# Side-chain replacements in a nanobody against a MOSC domain protein

The starting design is a nanobody of 118 residues that sits mainly against one loop of its target, a MOSC domain-containing protein from Gammaproteobacteria. All structures and binding changes described here are computed predictions, not laboratory measurements.

Target sequence: MALTVTSLWRYPVKSMVGESLARLEVNKWGPNLDRRWMLVDTRHRFVSQRQLPMMSRLSALLTERGVRIQLVSDPGHGIDVAQPTDGQCYDVSVWSDTCSAIDAGDAPAAWLSDVLGQSVRLCFMPDDYLRQVDTAFAPIGAQVSFADGFPFLLCSTASLAALSKSLGRTLEMERFRPNIVVTGSEAFAEDAWRRLRIGDVEFDLVKPCARCAIPTINLDNGVREPDVFRMLRRERTRDGQVFFGQNLLHRGDGSITLGQEVEILK

Starting binder: QLQLVESGGGLVQAGGSLRLSCTASGSTHDMGWFRQGPGKEREFVASIFIPIDWTYYADSVKGRFTISRDNAKNTLYLQMNSLKSEDTAVYYCAAGLPGETTIKQAHWGKGTRVTVSS

Predicted structure:
């Protein structure tokens, strides 16, 4: 009946499985320590499930000192990584952006390269680096972590249920990697929203989220399921692109909590 | 090409106020202020995202500085109150045009100097 927050997610390492949270702290990068870590290849270009589907089988959890990366199927098989301090900064690529990053060390690189079967390194975005959100959608000075361009993704359970019905089986929300999941709307009502409030934090809904092949990856085995993308194209194509969920920009710092009411302001 | 002309800089005592202006020669999508202090890198101060009138401030100036715009004059203002010696810098106006997506594409003025004396 009321529109409420029903799950909250943080993804400490870009393109790995994230954390379900009861409370999400919001700061200038968006969700606190969301996607502050990223894998790069030997040319310092970002690596994602697109190149390495096995990243869908690694989970990342914040720790007091940094991050724990572990196998989904065997949490005892993992590595604890300290957040680097005062390391040598170097340039890394995220899509068309060049960002400053600090290398997380040889031990995480060796562990990850062994598990993923490819030479990779783990890096961290320094606190004093500003990666500008697309100025077509955001003020100059608004920043984002290693996320795909916007700090938050919102999805609704009603929209997912409509897609699951069209597909003929239940889809997992985790395939879409949202930060904020809401319940209590009609399917796809979020496509018309422009501003909302949760607790003391306001958000602008600035751009529909274009989807790629990542939601087709089966969460249990890492295998692509073409019928999922075929259904998405059938149901959600506009102007040659497939859309599900809404990118958000936050106004100010604060926190949001499971069960809070979502107020649509525009 | 877009031209940005800053004015309003000067010498002021700590605790004082100044108002900076930046006049743009054409329409803009974003406008903002950056500053560069002695021996420091250029840093963000404040901006306005014009389509939805969204003002945005660096933490160091929140509550002391106010950004505003006069659409009829294509002029951006920065009202600086409770000035501190740390606010001493050259202040630069920056603007983005419709369709621009990065800070590297931004257009810059020549700057106006603000000196805050104790």
């Amino acid at each position: 009946m009321a529109l409420t927050v029903t799950s909250l997610w943080r993804y400490p390492v870009k393109s790995m499985v994230g954390e379900s949270l009861a409370r999400l702290e919001v700061n200038k990068w968006g969700p606190n320590l969301d996607r502050r870590w990223m894998l790069v290849d030997t040319r310092h270009r970002f690596v994602s499930q697109r190149q390495l589907p096995m990243m869908s089988r690694l989970s990342a959890l914040l720790t007091e000192r940094g991050v724990r990366i572990q196998l989904v199927s065997d949490p005892g098989h993992g590595i604890d990584v300290a957040q680097p301090t005062d390391g040598q900064c170097y340039d890394v690529s995220v899509w068309s952006d060049t960002c400053s990053a600090i290398d997380a060390g040889d031990a995480p690189a060796a562990w990850l390269s062994d598990v993923l079967g490819q030479s990779v390194r783990l890096c961290f975005m320094p606190d004093d680096y500003l990666r500008q959100v697309d100025t077509a959608f955001a003020p100059i000075g608004a920043q984002v972590s290693f996320a795909d361009g916007f700090p938050f993704l919102l999805c609704s359970t009603a929209s997912l249920a409509a897609l699951s019905k069209s597909l003929g089986r239940t889809l997992e929300m985790e395939r879409f990697r949202p930060n904020i999941v809401v319940t209590g709307s009609e399917a796809f009502a979020e496509d018309a929203w422009r501003r909302l409030r949760i607790g003391d934090v306001e958000f602008d809904l600035v751009k529909p989220c274009a989807r790629c092949a990542i939601p087709t990856i089966n969460l249990d085995n890492g295998v692509r399921e073409p019928d999922v993308f075929r259904m998405l194209r059938r149901e959600r194509t506009r102007d040659g692109q497939v859309f599900f969920g809404q990118n958000l920009l936050h106004r100010g710092d604060g926190s949001i909590t499971l069960g809070q009411e979502v107020e649509i302001l525009k | 090409q877009l031209q940005l002309v800053e004015s309003g800089g000067g010498l002021v005592q700590a605790g004082g106020s100044l108002r900076l202006s930046c006049t743009a020669s054409g329409s803009t999508h974003d406008m903002g202020w950056f500053r560069q202090g002695p021996g420091k890198e250029r840093e963000f101060v404040a901006s306005i995202f014009i389509p939805i009138d969204w003002t945005y401030y660096a933490d160091s100036v929140k509550g002391r500085f106010t950004i505003s715009r006069d659409n009829a004059k294509n002029t951006l203002y920065l009202q600086m109150n409770s000035l501190k010696s740390e606010d001493t810098a050259v202040y630069y106006c920056a603007a983005g045009l419709p369709g621009e997506t990065t800070i590297k594409q931004a257009h810059w003025g020549k700057g106006t100097r603000v000196t805050v004396s104790s």

Numbering is sequential along each chain, without an antibody scheme. Binder residues D30, F34, F44 and S47 surround target I140, while binder H29, F49 and Y56 cover neighbouring parts of the loop. Binder W54 spans target P139 and L249 to R251, and binder E100, T101 and I103 meet target Q132, D134 and T135. Each mutant is made from, and compared with, the reference: the best design so far.

## T101->S

Prediction places T101->S below the reference. Binder T101 rests against target D134 and shares a backbone hydrogen bond with target T135. Serine lacks a methyl group that may support this fit, but the mutant has no reliable pose to confirm it.

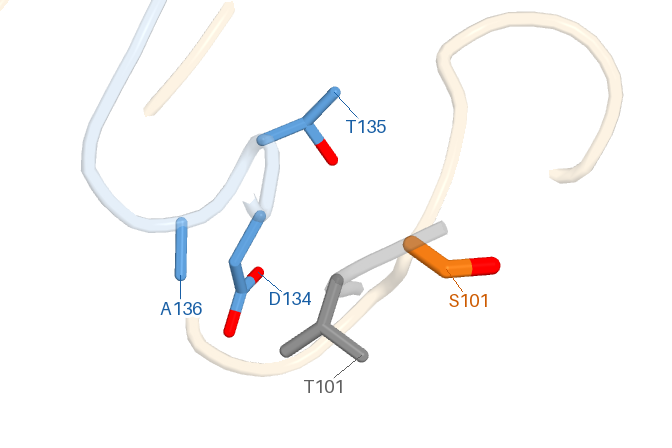
T101->S beside target D134, T135 and A136, with the old side chain gray, the new one orange and target residues blue. Only one of the repeated predictions is pictured each time, with dashes for its possible hydrogen bonds; only those that persist from model to model count as bonds in the text.

## T102->E + I103->D

If the binder takes on T102->E + I103->D, its predicted binding is impaired. Binder T102 only grazes target T135, while I103 contacts target Q132. Two new carboxylates near target D134 could be repelled, although their placement is uncertain and neither can be blamed alone.

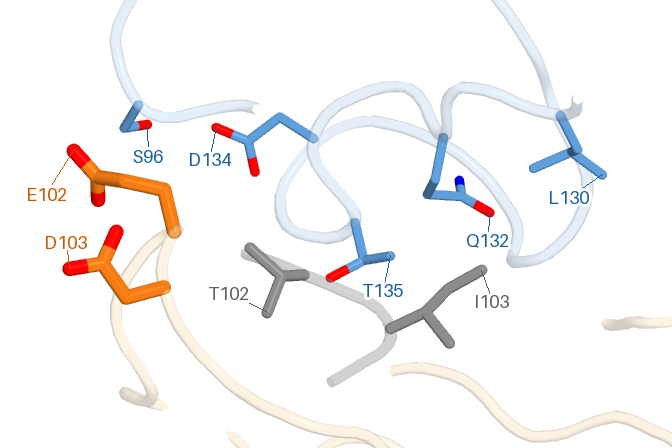
T102->E + I103->D laid onto the reference pose, near target L130, Q132, D134 and T135.

## Y56->H + T101->I

When Y56->H + T101->I is introduced, modelled binding declines. Binder Y56 covers target P139, G141 and A142, which histidine's smaller ring may do less well. Isoleucine also removes a hydroxyl beside target D134. The new contacts are unresolved, and the two effects cannot be separated.

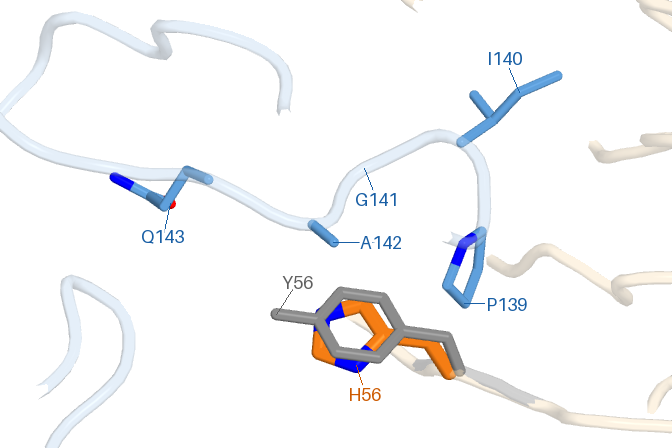
Y56->H laid onto the reference pose, beside target P139 to Q143.

## D30->M

With D30->M in place, the binder is expected to bind worse. Binder D30 lies against target I140, a hydrophobic residue edged by polar backbone. A long, nonpolar methionine may suit that setting poorly, though the model cannot place the mutant with confidence.

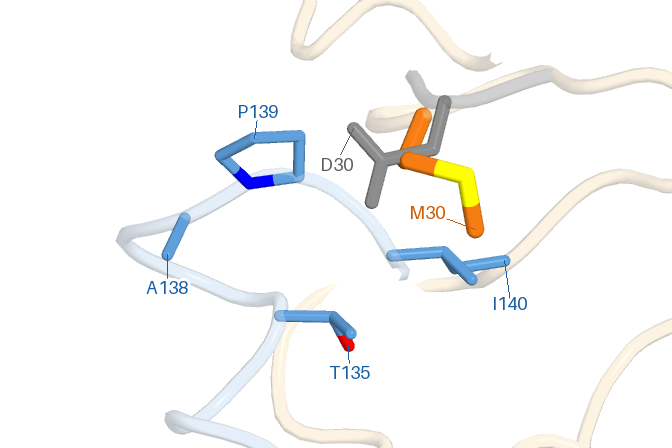
D30->M beside target T135, A138, P139 and I140.

## F49->Y

The F49->Y mutant is predicted to bind more loosely. Binder F49 lies along target A136, F137, A138 and P139. No dependable pose emerges, but the added hydroxyl may lack room or a hydrogen-bond partner there.

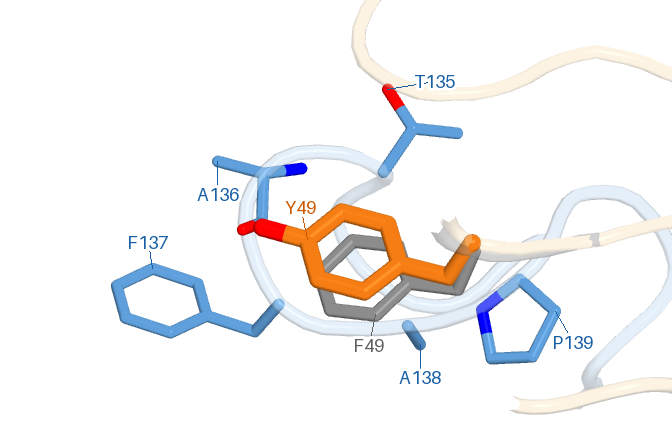
F49->Y laid onto the reference pose, along target T135 to P139.

## T101->Q

The computed effect of T101->Q is detrimental. Glutamine is longer and more flexible than threonine, and might disturb the backbone pairing with target T135. Its own contacts remain undetermined.

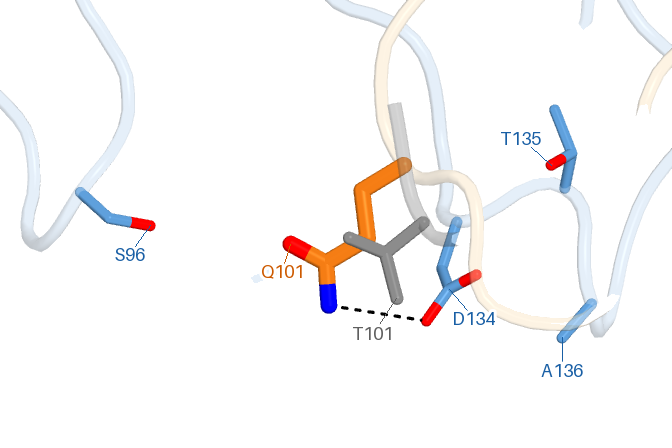
T101->Q with target S96, D134, T135 and A136.

## T101->Y

T101->Y ranks below the reference in predicted binding, with no trustworthy pose to explain why. Serine, glutamine and tyrosine all fall short, which suggests that threonine's compact, branched shape suits the space beside target D134.

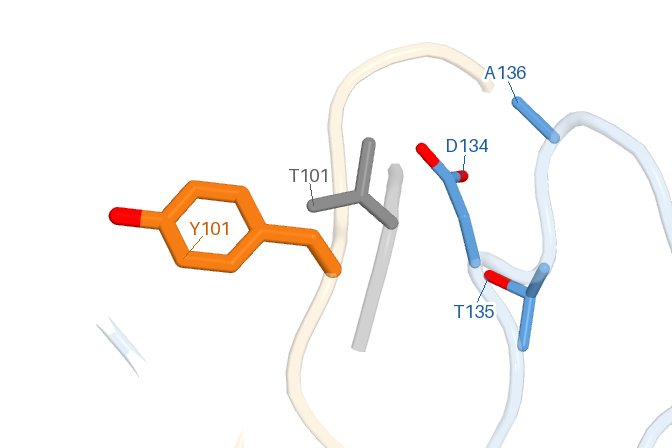
T101->Y laid onto the reference pose, beside target D134, T135 and A136.

## I52->Y

If the binder acquires I52->Y, engagement is expected to suffer. Binder I52 only brushes target D204 and R251. A bulky ring may not fit there, but the mutant's position is too uncertain to tell.

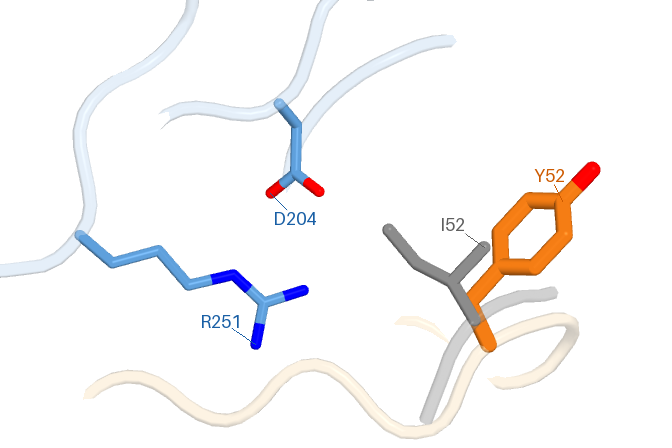
I52->Y laid onto the reference pose, near target D204 and R251.

## I52->L

When I52->L is introduced, predicted binding holds about steady. Leucine makes fuller contact with target D204, and its backbone hydrogen-bonds to target R251. Elsewhere, binder H29 loses target A136, and binder T101 loses its backbone pairing with target T135. Gains and losses may cancel, and the reference keeps isoleucine.

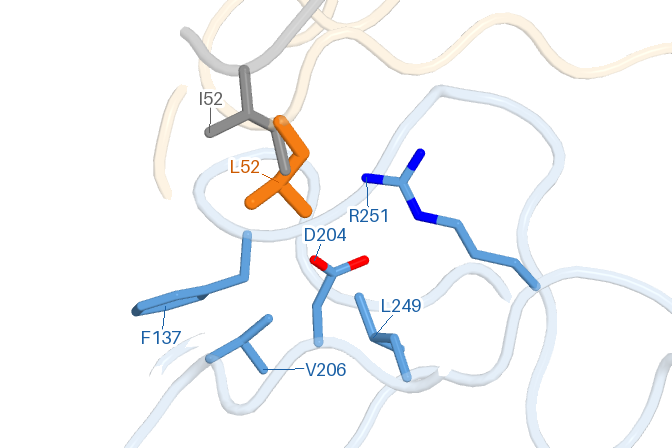
I52->L among target F137, D204, V206, L249 and R251.

## W54->Y

With W54->Y in place, the binder is predicted to bind far better. Tryptophan lies against target P139, L249, H250 and R251. Tyrosine keeps the packing with P139, L249 and R251 and forms a hydrogen bond to the backbone of H250. An aromatic ring with a polar tip apparently satisfies both the nonpolar surface and the main chain. This mutant becomes the reference.

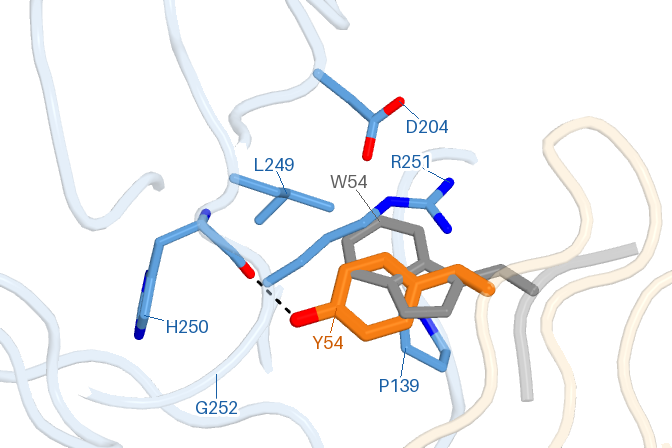
W54->Y against target P139, L249, H250 and R251.

## D30->N

Once D30->N is made, modelled binding is tighter. Aspartate simply rests on target I140. Asparagine contacts target P139 and I140 and hydrogen-bonds to the backbone of target T135, A138 and I140. The likely reason is that an amide can donate hydrogen bonds to carbonyls, which a similarly sized carboxylate cannot. Although binder H29 loses target A136, the replacement is carried forward.

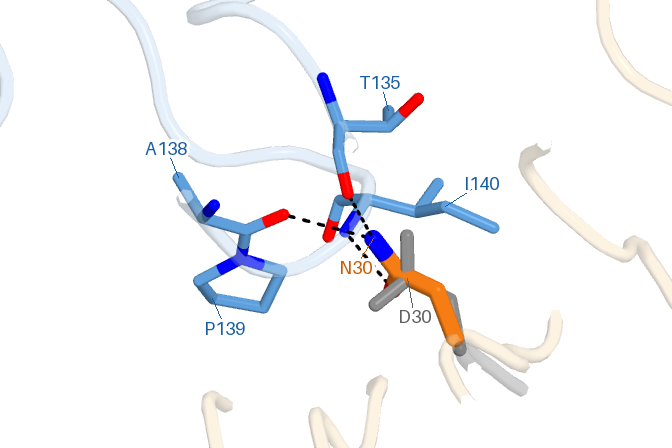
D30->N beside target T135, A138, P139 and I140.

## M31->L + F49->T

The predicted effect of M31->L + F49->T is strongly detrimental. Binder M31 hardly reaches target I140, whereas F49 covers target A136 to P139. Losing that broad ring is a plausible cause, but the pose is unreliable and leucine may also contribute.

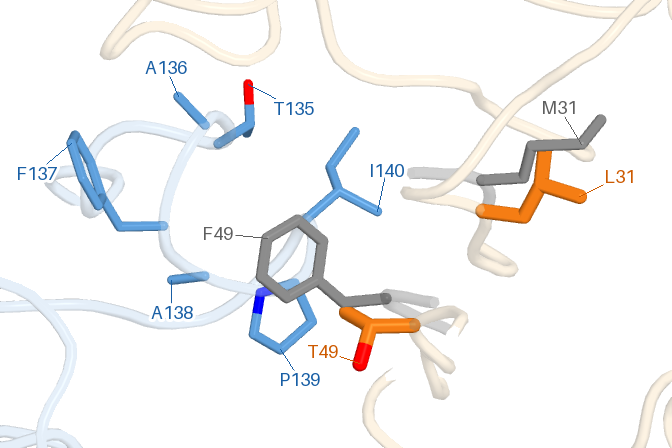
M31->L + F49->T along target T135 to I140.

## I103->L + A106->L

Prediction places I103->L + A106->L above the reference. Binder I103, which by now contacts target L130, gives way to a leucine against target Q132. Binder A106 has no consistent partner, but L106 reaches target I140. Fuller burial of that hydrophobic side chain may explain the gain, though neither replacement is tested alone. Both enter the reference.

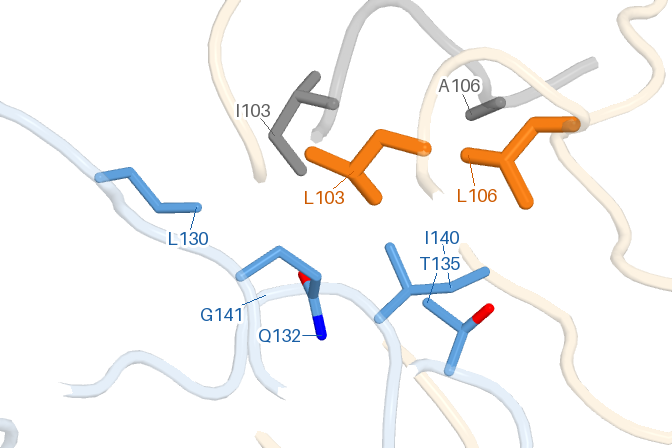
I103->L + A106->L with target L130, Q132 and I140.

## Y54->W

When Y54->W restores tryptophan, computed binding declines. The ring touches the same target residues, but the hydrogen bond to target H250 disappears, as does one from the backbone of binder D53 to target R251. This supports the inference that tyrosine contributes more than packing.

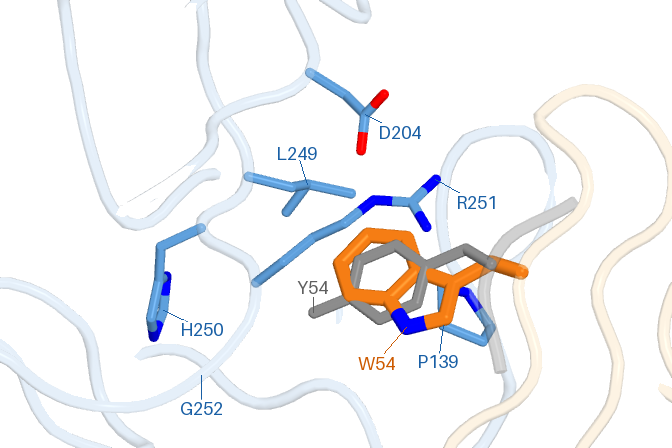
Y54->W against target P139, L249, H250 and R251.

## S47->Y + Y56->F

With S47->Y + Y56->F, engagement is predicted to be severely impaired. Binder Y47 keeps serine's packing and hydrogen bond with target I140 and also reaches target P139. However, binder F56 loses the hold that Y56 has on the loop, binder F44 leaves target I140 and G141, and binder D53 loses its bond to target R251. Bulk at position 47 may shift the binder, though the missing hydroxyl at 56 could also matter.

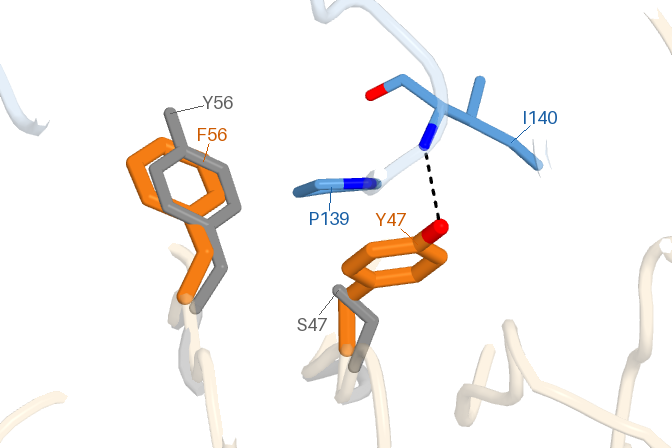
S47->Y + Y56->F near target P139 and I140, with the old binder laid onto the new pose.

## Y54->E

With Y54->E in place, the binder is expected to bind far worse. Glutamate forms salt bridges with target R195 and R251 but gives up target P139, L249 and H250. Binder F49 also loses target A136, and binder I52 loses its contacts with target D204 and R251. Charge pairing appears to be a poor substitute for the ring and its hydrogen bond.

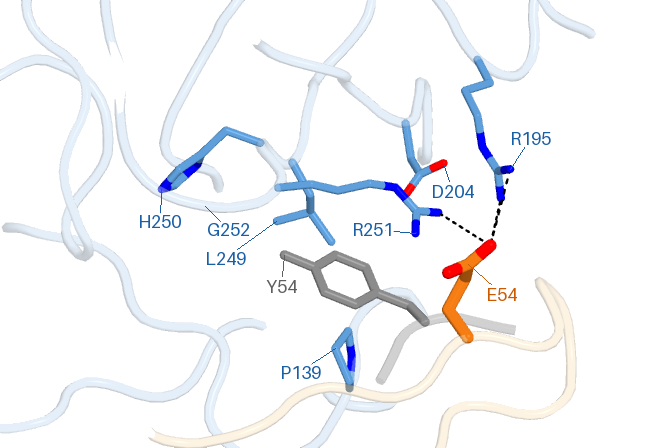
Y54->E among target P139, R195, L249, H250 and R251.

## N30->M

Once N30->M is made, modelled binding is much looser. Methionine touches target T135 and I140 but makes none of asparagine's hydrogen bonds to the loop backbone. A new contact between binder L103 and target I140 does not appear to compensate.

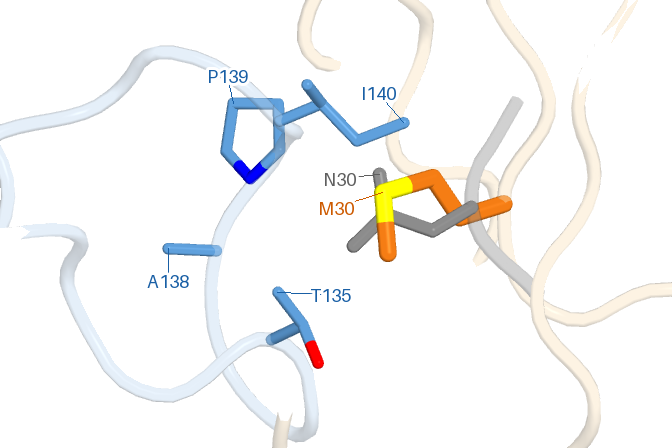
N30->M beside target T135, A138, P139 and I140.

## D30->N + W54->Y + I103->L + A106->L

The highest-ranked design carries these four replacements. It has a confidently modelled interface and is predicted to bind far better than the start.

Final binder: QLQLVESGGGLVQAGGSLRLSCTASGSTHNMGWFRQGPGKEREFVASIFIPIDYTYYADSVKGRFTISRDNAKNTLYLQMNSLKSEDTAVYYCAAGLPGETTLKQLHWGKGTRVTVSS

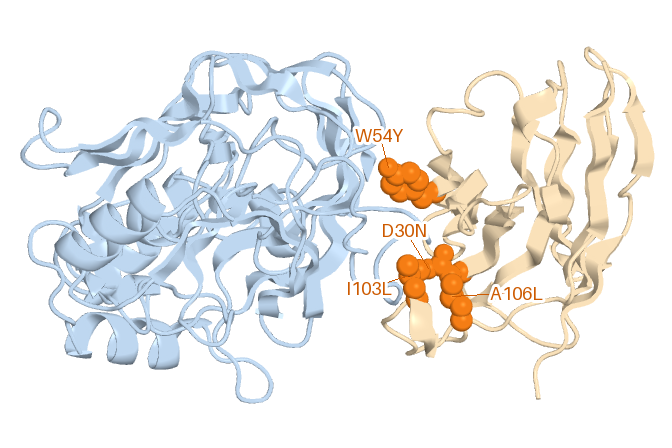
The whole final complex, with the target pale blue, the binder pale orange and side chains that differ from the start as orange spheres.

## What this target wants from a binder

The predictions favor a binder that encloses target I140 while hydrogen-bonding to the surrounding backbone. Binder F34, F44 and L106 supply hydrophobic cover, and the short, polar N30 and S47 bond to the main chain. Aromatic F49 and Y56 of the binder flank target P139, while T101 and its neighbours hold target Q132, D134 and T135. At binder position 54, tyrosine is preferred, apparently because it both packs and reaches the backbone of target H250. Binder position 52 accepts isoleucine or leucine, and the leucines at 103 and 106 are supported only as a pair.

In the binder, the predictions disfavor methionine or aspartate at 30, tyrosine at 49 or 52, tryptophan and especially glutamate at 54, and every replacement tried at 101. Paired replacements also suggest, less certainly, avoiding bulk at 47, loss of the ring at 49, changes to Y56, and acidic side chains at 102 and 103.